# Mutating a minibinder against mouse profilin-2

The target is the actin-binding protein profilin-2 from Mus musculus: AGWQSYVDNLMCDGCCQEAAIVGYCDAKYVWAATAGGVFQSITPVEIDMIVGKDREGFFTNGLTLGAKKCSVIRDSLYVDGDCTMDIRTKSQGGEPTYNVAVGRAGRVLVFVMGKEGVHGGGLNKKAYSMAKYLRDSGF

The starting design is a 78-residue minibinder: SEIEERVARLAARARAAARRSGSVEDPELRRAIREFKELVRSLEPARRLNYVLQFYMYVSEDASESLRRQIARLLAEQ

Backbone model:
């Protein structure tokens, strides 16, 4: 029960290597995350970068998630009817890159990271749908 | 499967009622939501949530913001 069931749901189709639910308001920390991945280590500073007023700097400078360096591909986090962000991990020594989607609800963010080869569009839909439901239900 | 067929029928009933009435107070909408929640109550939480998301997205399509939020809240209640 609780927030782990949302993470389990995001993981259940096998497309994601990790998922998380992360508070960005008063409870600005990870509420639940896949164990052993990078999302479990997302910090308040990293959350601030995601939800902050500056919607431009991360395109130039990138950002991190659990200290993993990432590029921002598309930002619609504050666009009504969308509320998503598309991110990609950076390769550091030849490792694959992975697509990440973020969905913004009223008090939480939904994060998903795809397995190798999983396209961003499907991840975006997954984050979007969960975030929309959570926002409409009061989170 | 039988549960997937039943979820689809309940979702269709709920969406039709939502589109017809525009109101969360519509008796057919409330009945369909109640029946849906009873159908999925015994499922594992993650599996139940999968059906809740499917039902919600289908039923609330093209609904007003107010109606959509009220439907989500009914689905989220115990």
């Amino acid at each position: 029960a609780g927030w782990q069931s949302y993470v389990d749901n995001l993981m259940c189709d096998g497309c994601c290597q990790e998922a998380a639910i992360v508070g960005y308001c008063d409870a600005k920390y990870v509420w639940a995350a896949t164990a052993g991945g990078v999302f479990q280590s997302i910090t308040p500073v990293e959350i601030d970068m995601i939800v902050g007023k500056d919607r431009e700097g991360f395109f130039t400078n990138g950002l991190t998630l659990g200290a993993k360096k990432c590029s921002v591909i598309r930002d619609s986090l504050y666009v009504d009817g969308d509320c998503t962000m598309d991110i990609r991990t950076k390769s550091q020594g030849g490792e694959p890159t992975y697509n990440v989607a973020v969905g913004r609800a009223g008090r939480v963010l939904v994060f998903v990271m795809g397995k190798e080869g999983v396209h961003g569009g499907g991840l975006n839909k997954k984050a979007y749908s969960m975030a929309k439901y959570l926002r409409d239900s009061g989170f | 499967s039988e549960i997937e067929e039943r979820v689809a029928r309940l979702a269709a009933r709920a969406r039709a009622a939502a589109r017809r009435s525009g109101s969360v107070e519509d008796p057919e909408l409330r009945r369909a939501i109640r029946e849906f929640k009873e159908l999925v109550r015994s499922l594992e939480p993650a599996r139940r949530l999968n059906y809740v998301l499917q039902f919600y997205m289908y039923v609330s399509e093209d609904a007003s913001e107010s109606l959509r939020r009220q439907i989500a809240r009914l689905l989220a209640e115990q």

The site spans two helical stretches of the target. Near its N-terminus, target Y6, D8 and N9 meet the beginning of binder helix 3. Near its C-terminus, target M130, K132, Y133, D136 and S137 meet the rest of helix 3 and part of helix 4. Below, target residues are marked as such, and all others belong to the binder.

All structures and binding effects described here are computed predictions, not experimental measurements.

## V52I and E61A

V52, in helix 3, rests against target Y133, while the loop residue E61 has no lasting target contact. With both mutated, predicted affinity falls, and the starting design is kept. I52 still meets target Y133, and P45 gains a contact with target A1, so the contacts do not explain the loss.

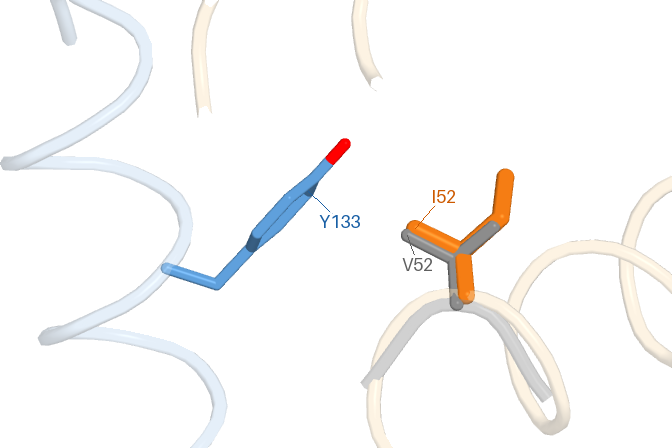
V52I beside target Y133, with the old side chain in gray, the new one in orange and the target in blue. Dashes in these pictures mark polar contacts in a single prediction; the discussion ignores those that don't recur across predictions.

## L49H and R73Q

L49, in helix 3, lies against target Y6 and N9, and R73, in helix 4, against target S137. Computed binding is essentially unchanged, and neither mutation is kept. H49 retains leucine's partners and adds a hydrogen bond to target S5. Q73 only grazes target D136, and A72 loses target S137, so gains and losses may cancel.

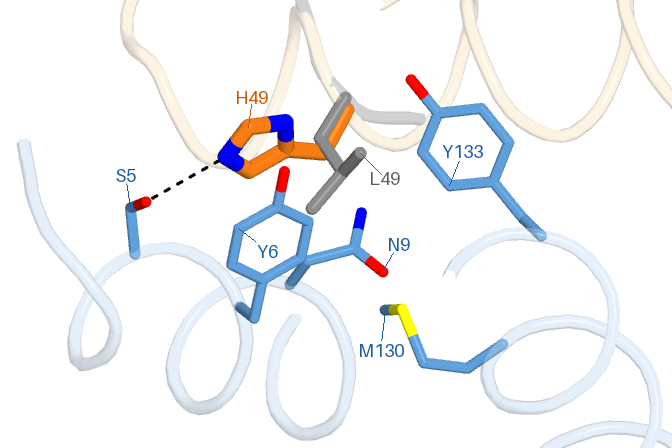
L49H with target S5, Y6, N9, M130 and Y133.

## R9E and A12E

R9 and A12 sit in helix 1, and neither makes a persistent contact with the target. Predicted affinity rises, making this the best design so far. The glutamates also stay off the interface. They make the binder more negative, which might alter long-range electrostatics or helix stability, but no direct contact accounts for the gain.

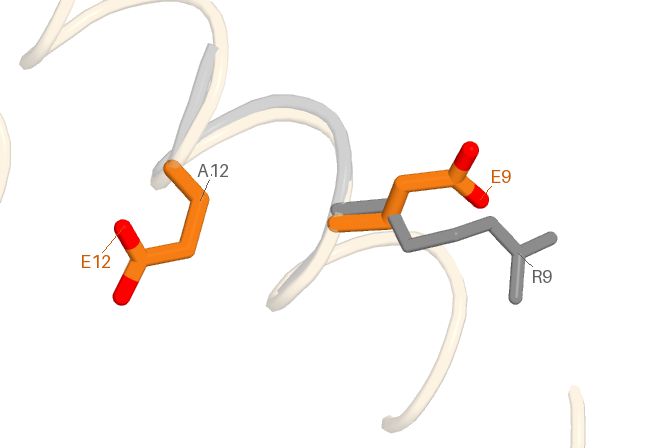
R9E and A12E, with no target residue near enough to draw.

## A46Q, R68H and A72W

A46, in helix 3, fits against target D8 and N9, with a backbone hydrogen bond to the latter. In helix 4, R68 forms a salt bridge with target D136, and A72 touches target Y133, D136 and S137. The combination is computed to be unfavorable and is dropped.

The binder adopts a different pose. Q46 touches target S5 and hydrogen-bonds to target N9, H68 meets target K125, and W72 lies on target Y128, S129 and K132. Losing the salt bridge while putting a bulky ring in alanine's place plausibly forces the shift.

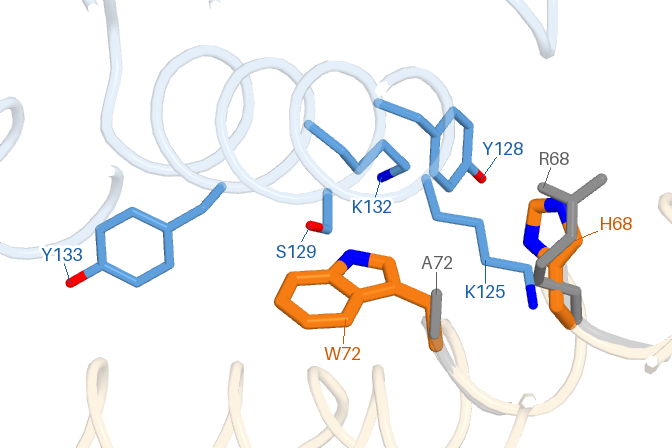
A72W and R68H with target K125, Y128, S129, K132 and Y133, the old binder overlaid on the new pose.

## A46I and L53I

A46 adjoins target D8 and N9, while L53, farther along helix 3, covers target M130 and Y133. Computed binding goes down sharply, and the pair is discarded. I46 keeps the backbone hydrogen bond but now leans on target D8 and C12, and I53 keeps leucine's partners. R69 gains a salt bridge to target D136, yet A72 loses target Y133 and R73 loses target S137. Isoleucine branches close to the backbone, which may disturb how the helices seat.

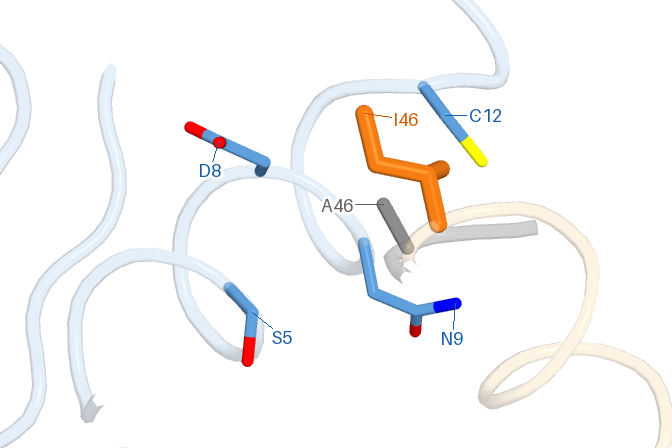
A46I with target S5, D8, N9 and C12.

## L53Y and M57Y

L53 contacts target M130 and Y133, and M57, one turn on, contacts target K132. With tyrosine at both positions, predicted affinity falls, so neither is retained. Y53 keeps the same partners, and Y57 touches target S129 and K132, hydrogen-bonding to the serine's backbone. Further hydrogen bonds link N50 to target N9 and the A76 backbone to target Y133, but A72 loses that tyrosine. The larger rings may cost more in fit than the new bonds repay.

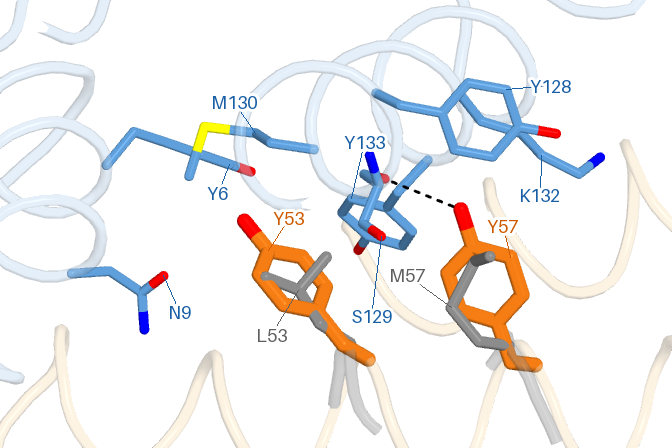
L53Y and M57Y among target Y6, N9, Y128, S129, M130, K132 and Y133.

## L53V and R73K

L53 sits on target M130 and Y133, and R73 on target S137. Shortening both is computed to be strongly unfavorable, and the best design so far stands. V53 retains its partners and adds target S129, while K73 only skims target D136, S137 and G138. Y56 gains target K132, but A72 again loses target Y133. Valine probably fills this hydrophobic patch less well than leucine, though the lysine may share the blame.

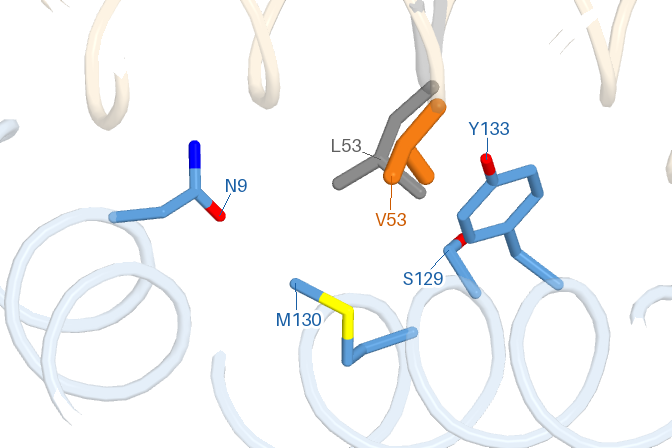
L53V with target N9, S129, M130 and Y133.

## A46Y and Y56Q

A46 lies against target D8 and N9. Y56, in helix 3, rests on target Y133 and D136 and hydrogen-bonds to the aspartate. Predicted affinity falls steeply, and both mutations are dropped. No reliable pose emerges, so new contacts cannot be assigned. Crowding at position 46 and loss of the aromatic ring at 56 are both plausible causes.

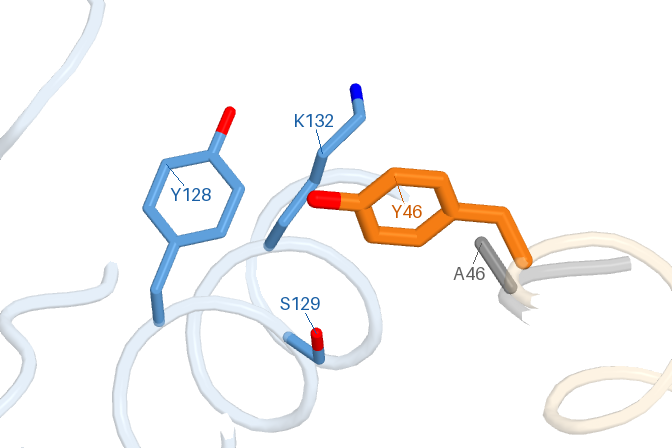
A46Y with target Y128, S129 and K132, the old binder overlaid on the new pose.

## N50S and V52I

In helix 3, N50 only brushes target N9, and V52 contacts target Y133. Computed binding goes up, and this becomes the best design so far. S50 now hydrogen-bonds to target N9, while I52 stays on target Y133. The short serine seems to place its hydroxyl well for the target's amide. It is the likelier contributor, since V52I earlier appears in an unfavorable pair, but neither mutation is tested alone.

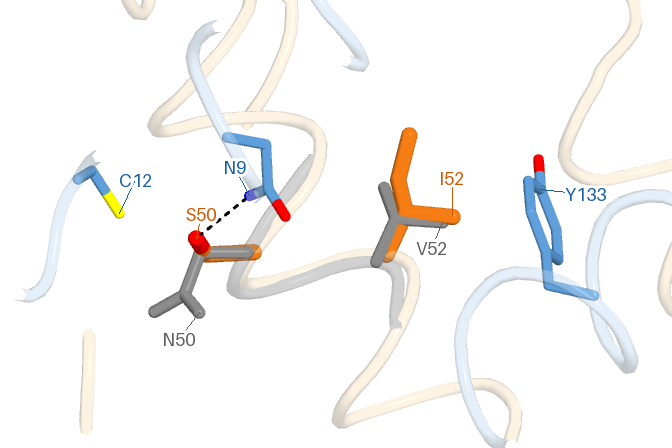
N50S and V52I with target N9, C12 and Y133.

## S42G and D62G

S42 and D62 occupy loops and have no stable partner on the target. Predicted affinity falls with the two glycines, which are not kept. They make no lasting contact either. Elsewhere, M57 gains target S129, R69 hydrogen-bonds to the backbone of target R135, and R73 loses target S137. Glycine may loosen the loops that hold the binding helices in register.

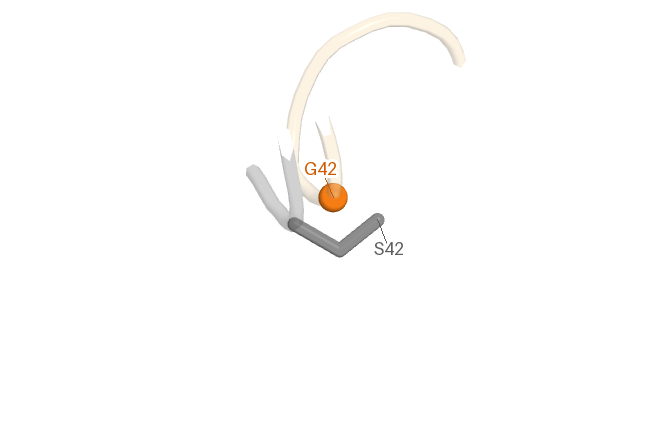
S42G, with no target residue within drawing range.

## S50V and R69H

S50 hydrogen-bonds to target N9, and R69, in helix 4, leans on target D136. Computed binding drops greatly, leaving the best design so far in place. The binder can no longer be positioned with confidence. Valine lacks the hydroxyl needed for the hydrogen bond, and histidine lacks arginine's reach and dependable charge, so either could be responsible.

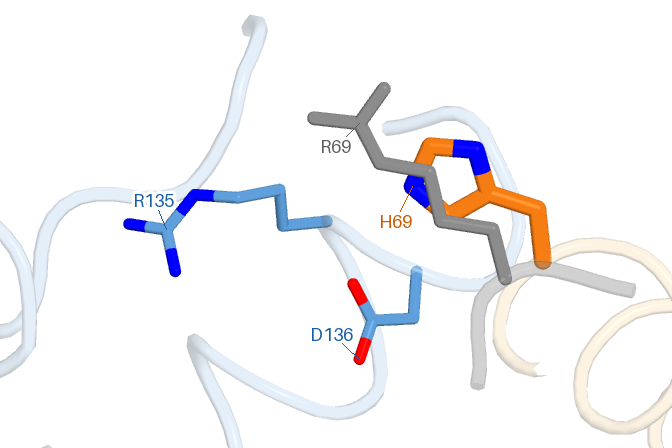
R69H with target R135 and D136.

## R68E, A72S and L75R

In helix 4, R68 pairs with target D136 near target K132, A72 nestles against target Y133, D136 and S137, and L75 grazes target Y133. The triple mutation is computed to be highly unfavorable and is set aside. Its pose is too uncertain to interpret. One reasonable guess is that glutamate turns attraction to target D136 into repulsion, although the added polarity at 72 and 75 could also matter.

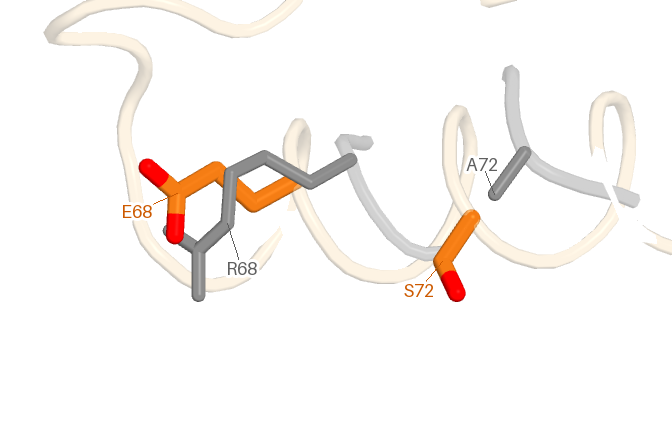
A72S and R68E, with the old binder overlaid on the new pose and no target residue close enough to show.

## A46G and S50N

A46 touches target D8 and N9, and S50 hydrogen-bonds to that same asparagine. Predicted affinity falls sharply, so alanine and serine stay. G46 preserves the backbone hydrogen bond but loses alanine's packing, and N50 hardly reaches target N9. R69 gains a hydrogen bond to the backbone of target R135, which apparently cannot offset the contacts lost around target N9.

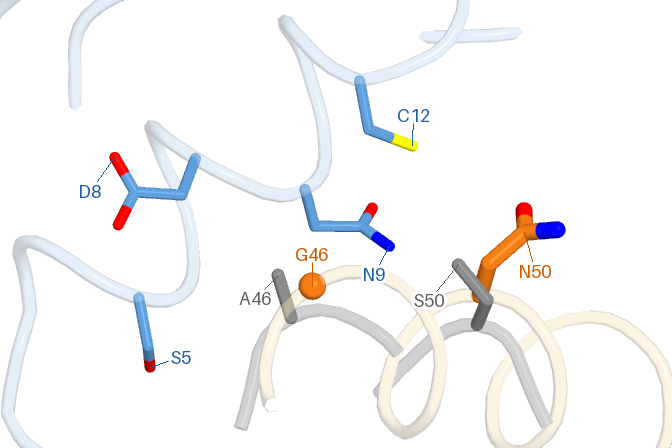
A46G and S50N with target S5, D8, N9 and C12.

## L53F and S60A

L53 lies over target M130 and Y133, while S60, late in helix 3, has a glancing contact with target K132. Computed binding goes far down, and the pair is rejected. F53 adds target N9 to leucine's partners, A60 has no lasting contact, and L49 gains target S5. However, A46 loses its packing against target N9, and R68 loses its salt bridge to target D136. As with tyrosine, the ring may be too bulky to leave neighboring contacts intact.

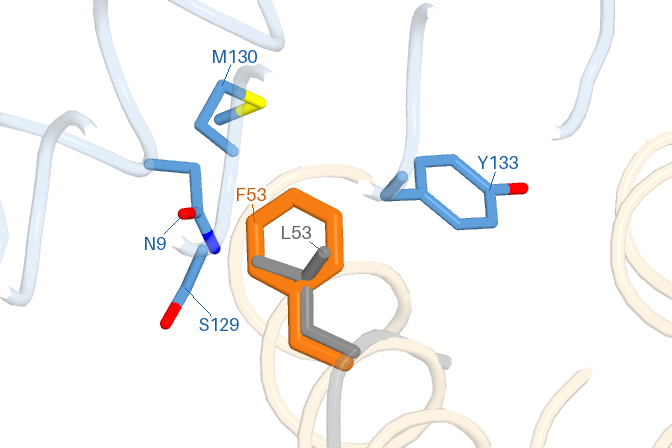
L53F with target N9, S129, M130 and Y133.

## S50N and A76H

S50 makes its hydrogen bond to target N9, and A76, in helix 4, lightly touches target Y133 and S137. These mutations are computed to be very unfavorable and are not carried forward. H76 hydrogen-bonds to target Y6, makes a backbone hydrogen bond to target Y133 and contacts target S137, which A72 loses. N50 again only brushes target N9. Every design that removes S50 suffers a large predicted loss, which suggests that its hydrogen bond matters.

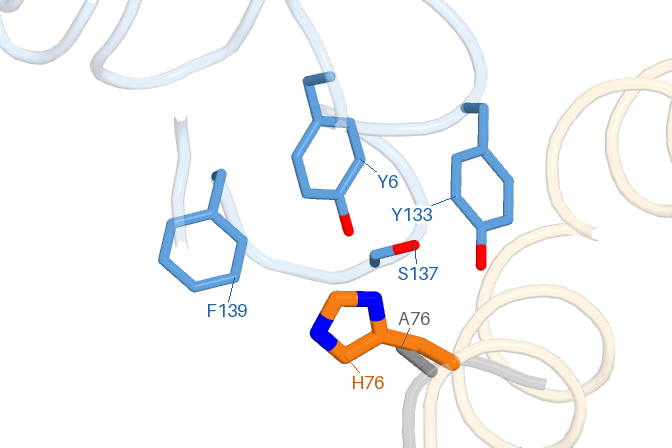
A76H with target Y6, Y133, S137 and F139.

## S60D, R69N and R73H

S60 skims target K132, while R69 and R73 rest on target D136 and S137, respectively. Predicted affinity falls a long way, and all three mutations are discarded. D60 forms a salt bridge with target K132 but also approaches the like-charged target D136. N69 and H73 scarcely reach the target. Despite some added packing elsewhere, introducing an acid and removing two arginines near that aspartate is probably costly.

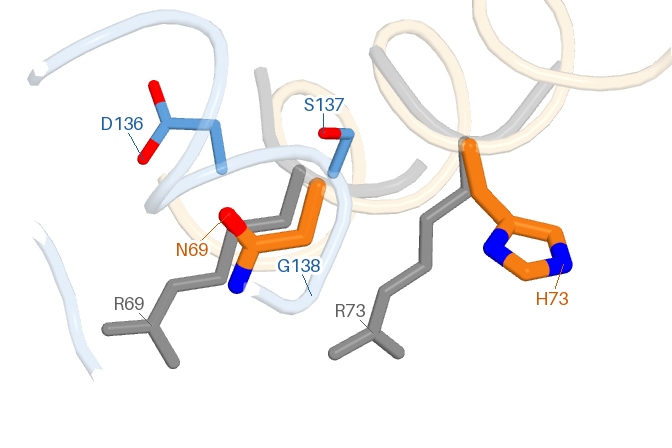
R73H and R69N with target D136, S137 and G138.

## Y56Q and R68Y

Y56 and R68 both engage target D136, through a hydrogen bond and a salt bridge, and Y56 also lies against target Y133. Computed binding goes down steeply, and the best design so far is unchanged. As in the other design containing Y56Q, no dependable pose is found. Replacing two polar partners of target D136 at once may remove an anchor.

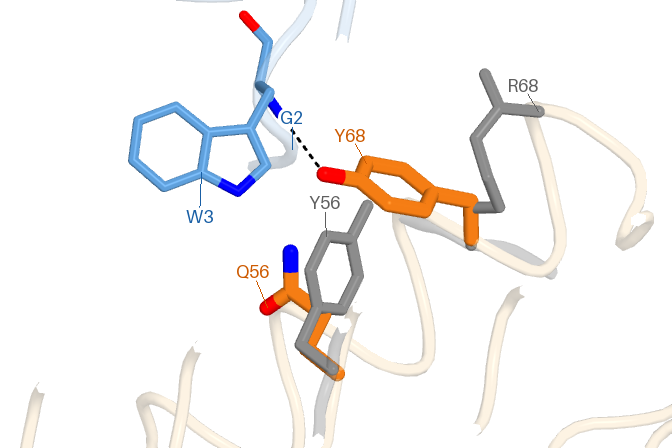
R68Y and Y56Q with target G2 and W3, the old binder overlaid on the new pose.

## E5R, V24I and A63Q

E5 belongs to helix 1, and V24 and A63 to loops. None has a sustained target contact. Predicted affinity rises, and all three mutations enter the best design so far. The new residues also stay clear of the target, although Y56 gains a contact with target K132. An indirect effect on the fold is possible, but the contacts single out no mutation.

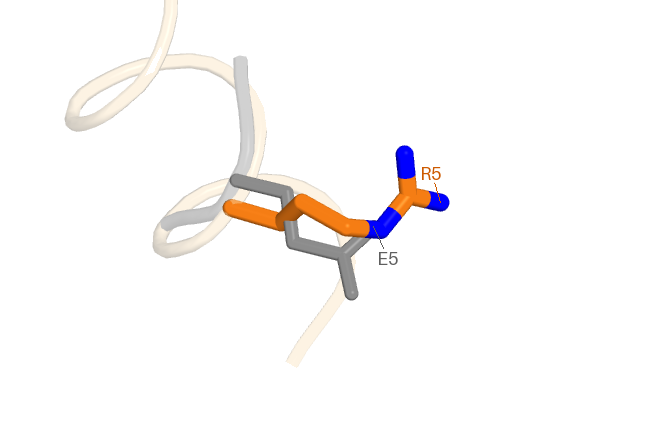
E5R, with no target residue near enough to appear.

## M57Q and E61A

M57 at this point lies against target S129 and K132, while E61 remains off the interface. The pair is computed to be favorable and is kept. Q57 only grazes target S129, A61 has no lasting contact, and Y56 loses target K132, so the contacts do not explain the gain. Glutamine may suit this polar edge of the site better than methionine does.

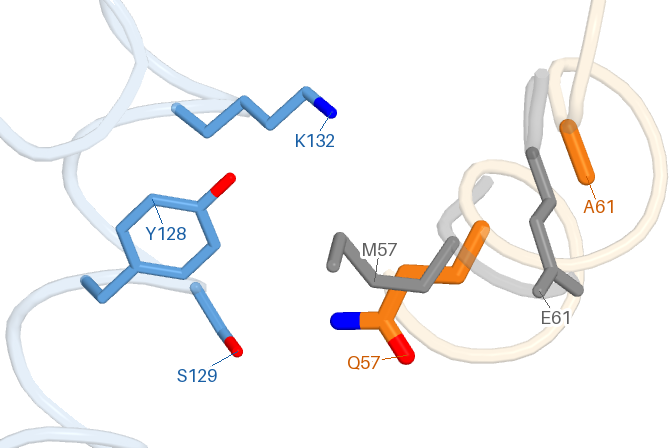
M57Q and E61A with target Y128, S129 and K132.

## E5R, R9E, A12E, V24I, N50S, V52I, M57Q, E61A and A63Q together

The best design overall carries these nine mutations: SEIERRVAELAERARAAARRSGSIEDPELRRAIREFKELVRSLEPARRLSYILQFYQYVSADQSESLRRQIARLLAEQ

Its predicted binding is far better than that of the starting design, and its interface is modelled with confidence. Among the mutated residues, only S50 and I52 make steady contact with the target.

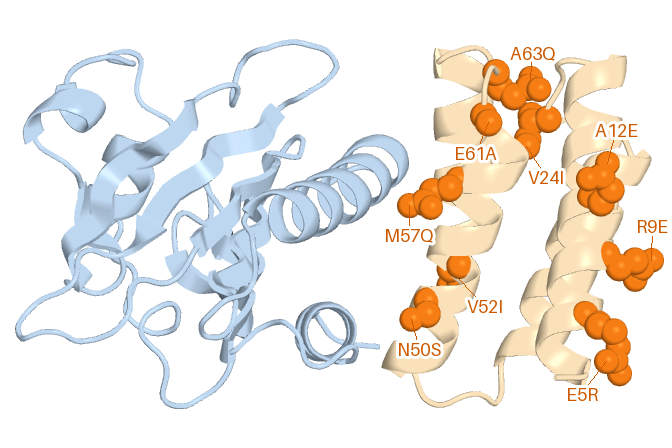
The final complex, with the target in pale blue, the binder in pale orange and the mutated side chains as orange spheres.

## What the predictions favor at this site

Around target N9, the predictions favor small side chains: alanine at 46 for close packing alongside a backbone hydrogen bond, and serine at 50 for a further hydrogen bond. L49 covers target Y6 and N9, and histidine appears tolerated there. Over target M130 and Y133, they favor leucine at 53, with I52, Y56 and a small A72 surrounding the target's ring. Target D136 is best served by tyrosine at 56 and arginines at 68 and 69, with R73 on target S137.

Predicted affinity falls in designs that enlarge or remove the side chain at 46, put aromatic or β-branched residues at 53, replace S50, add glycines to the loops, or strip target D136 of its partners. Because the mutations come in groups, each preference is an inference. Extra hydrogen bonds alone do not ensure a gain: the predictions favor preserving the close fit of helices 3 and 4 while adjusting the residues around it.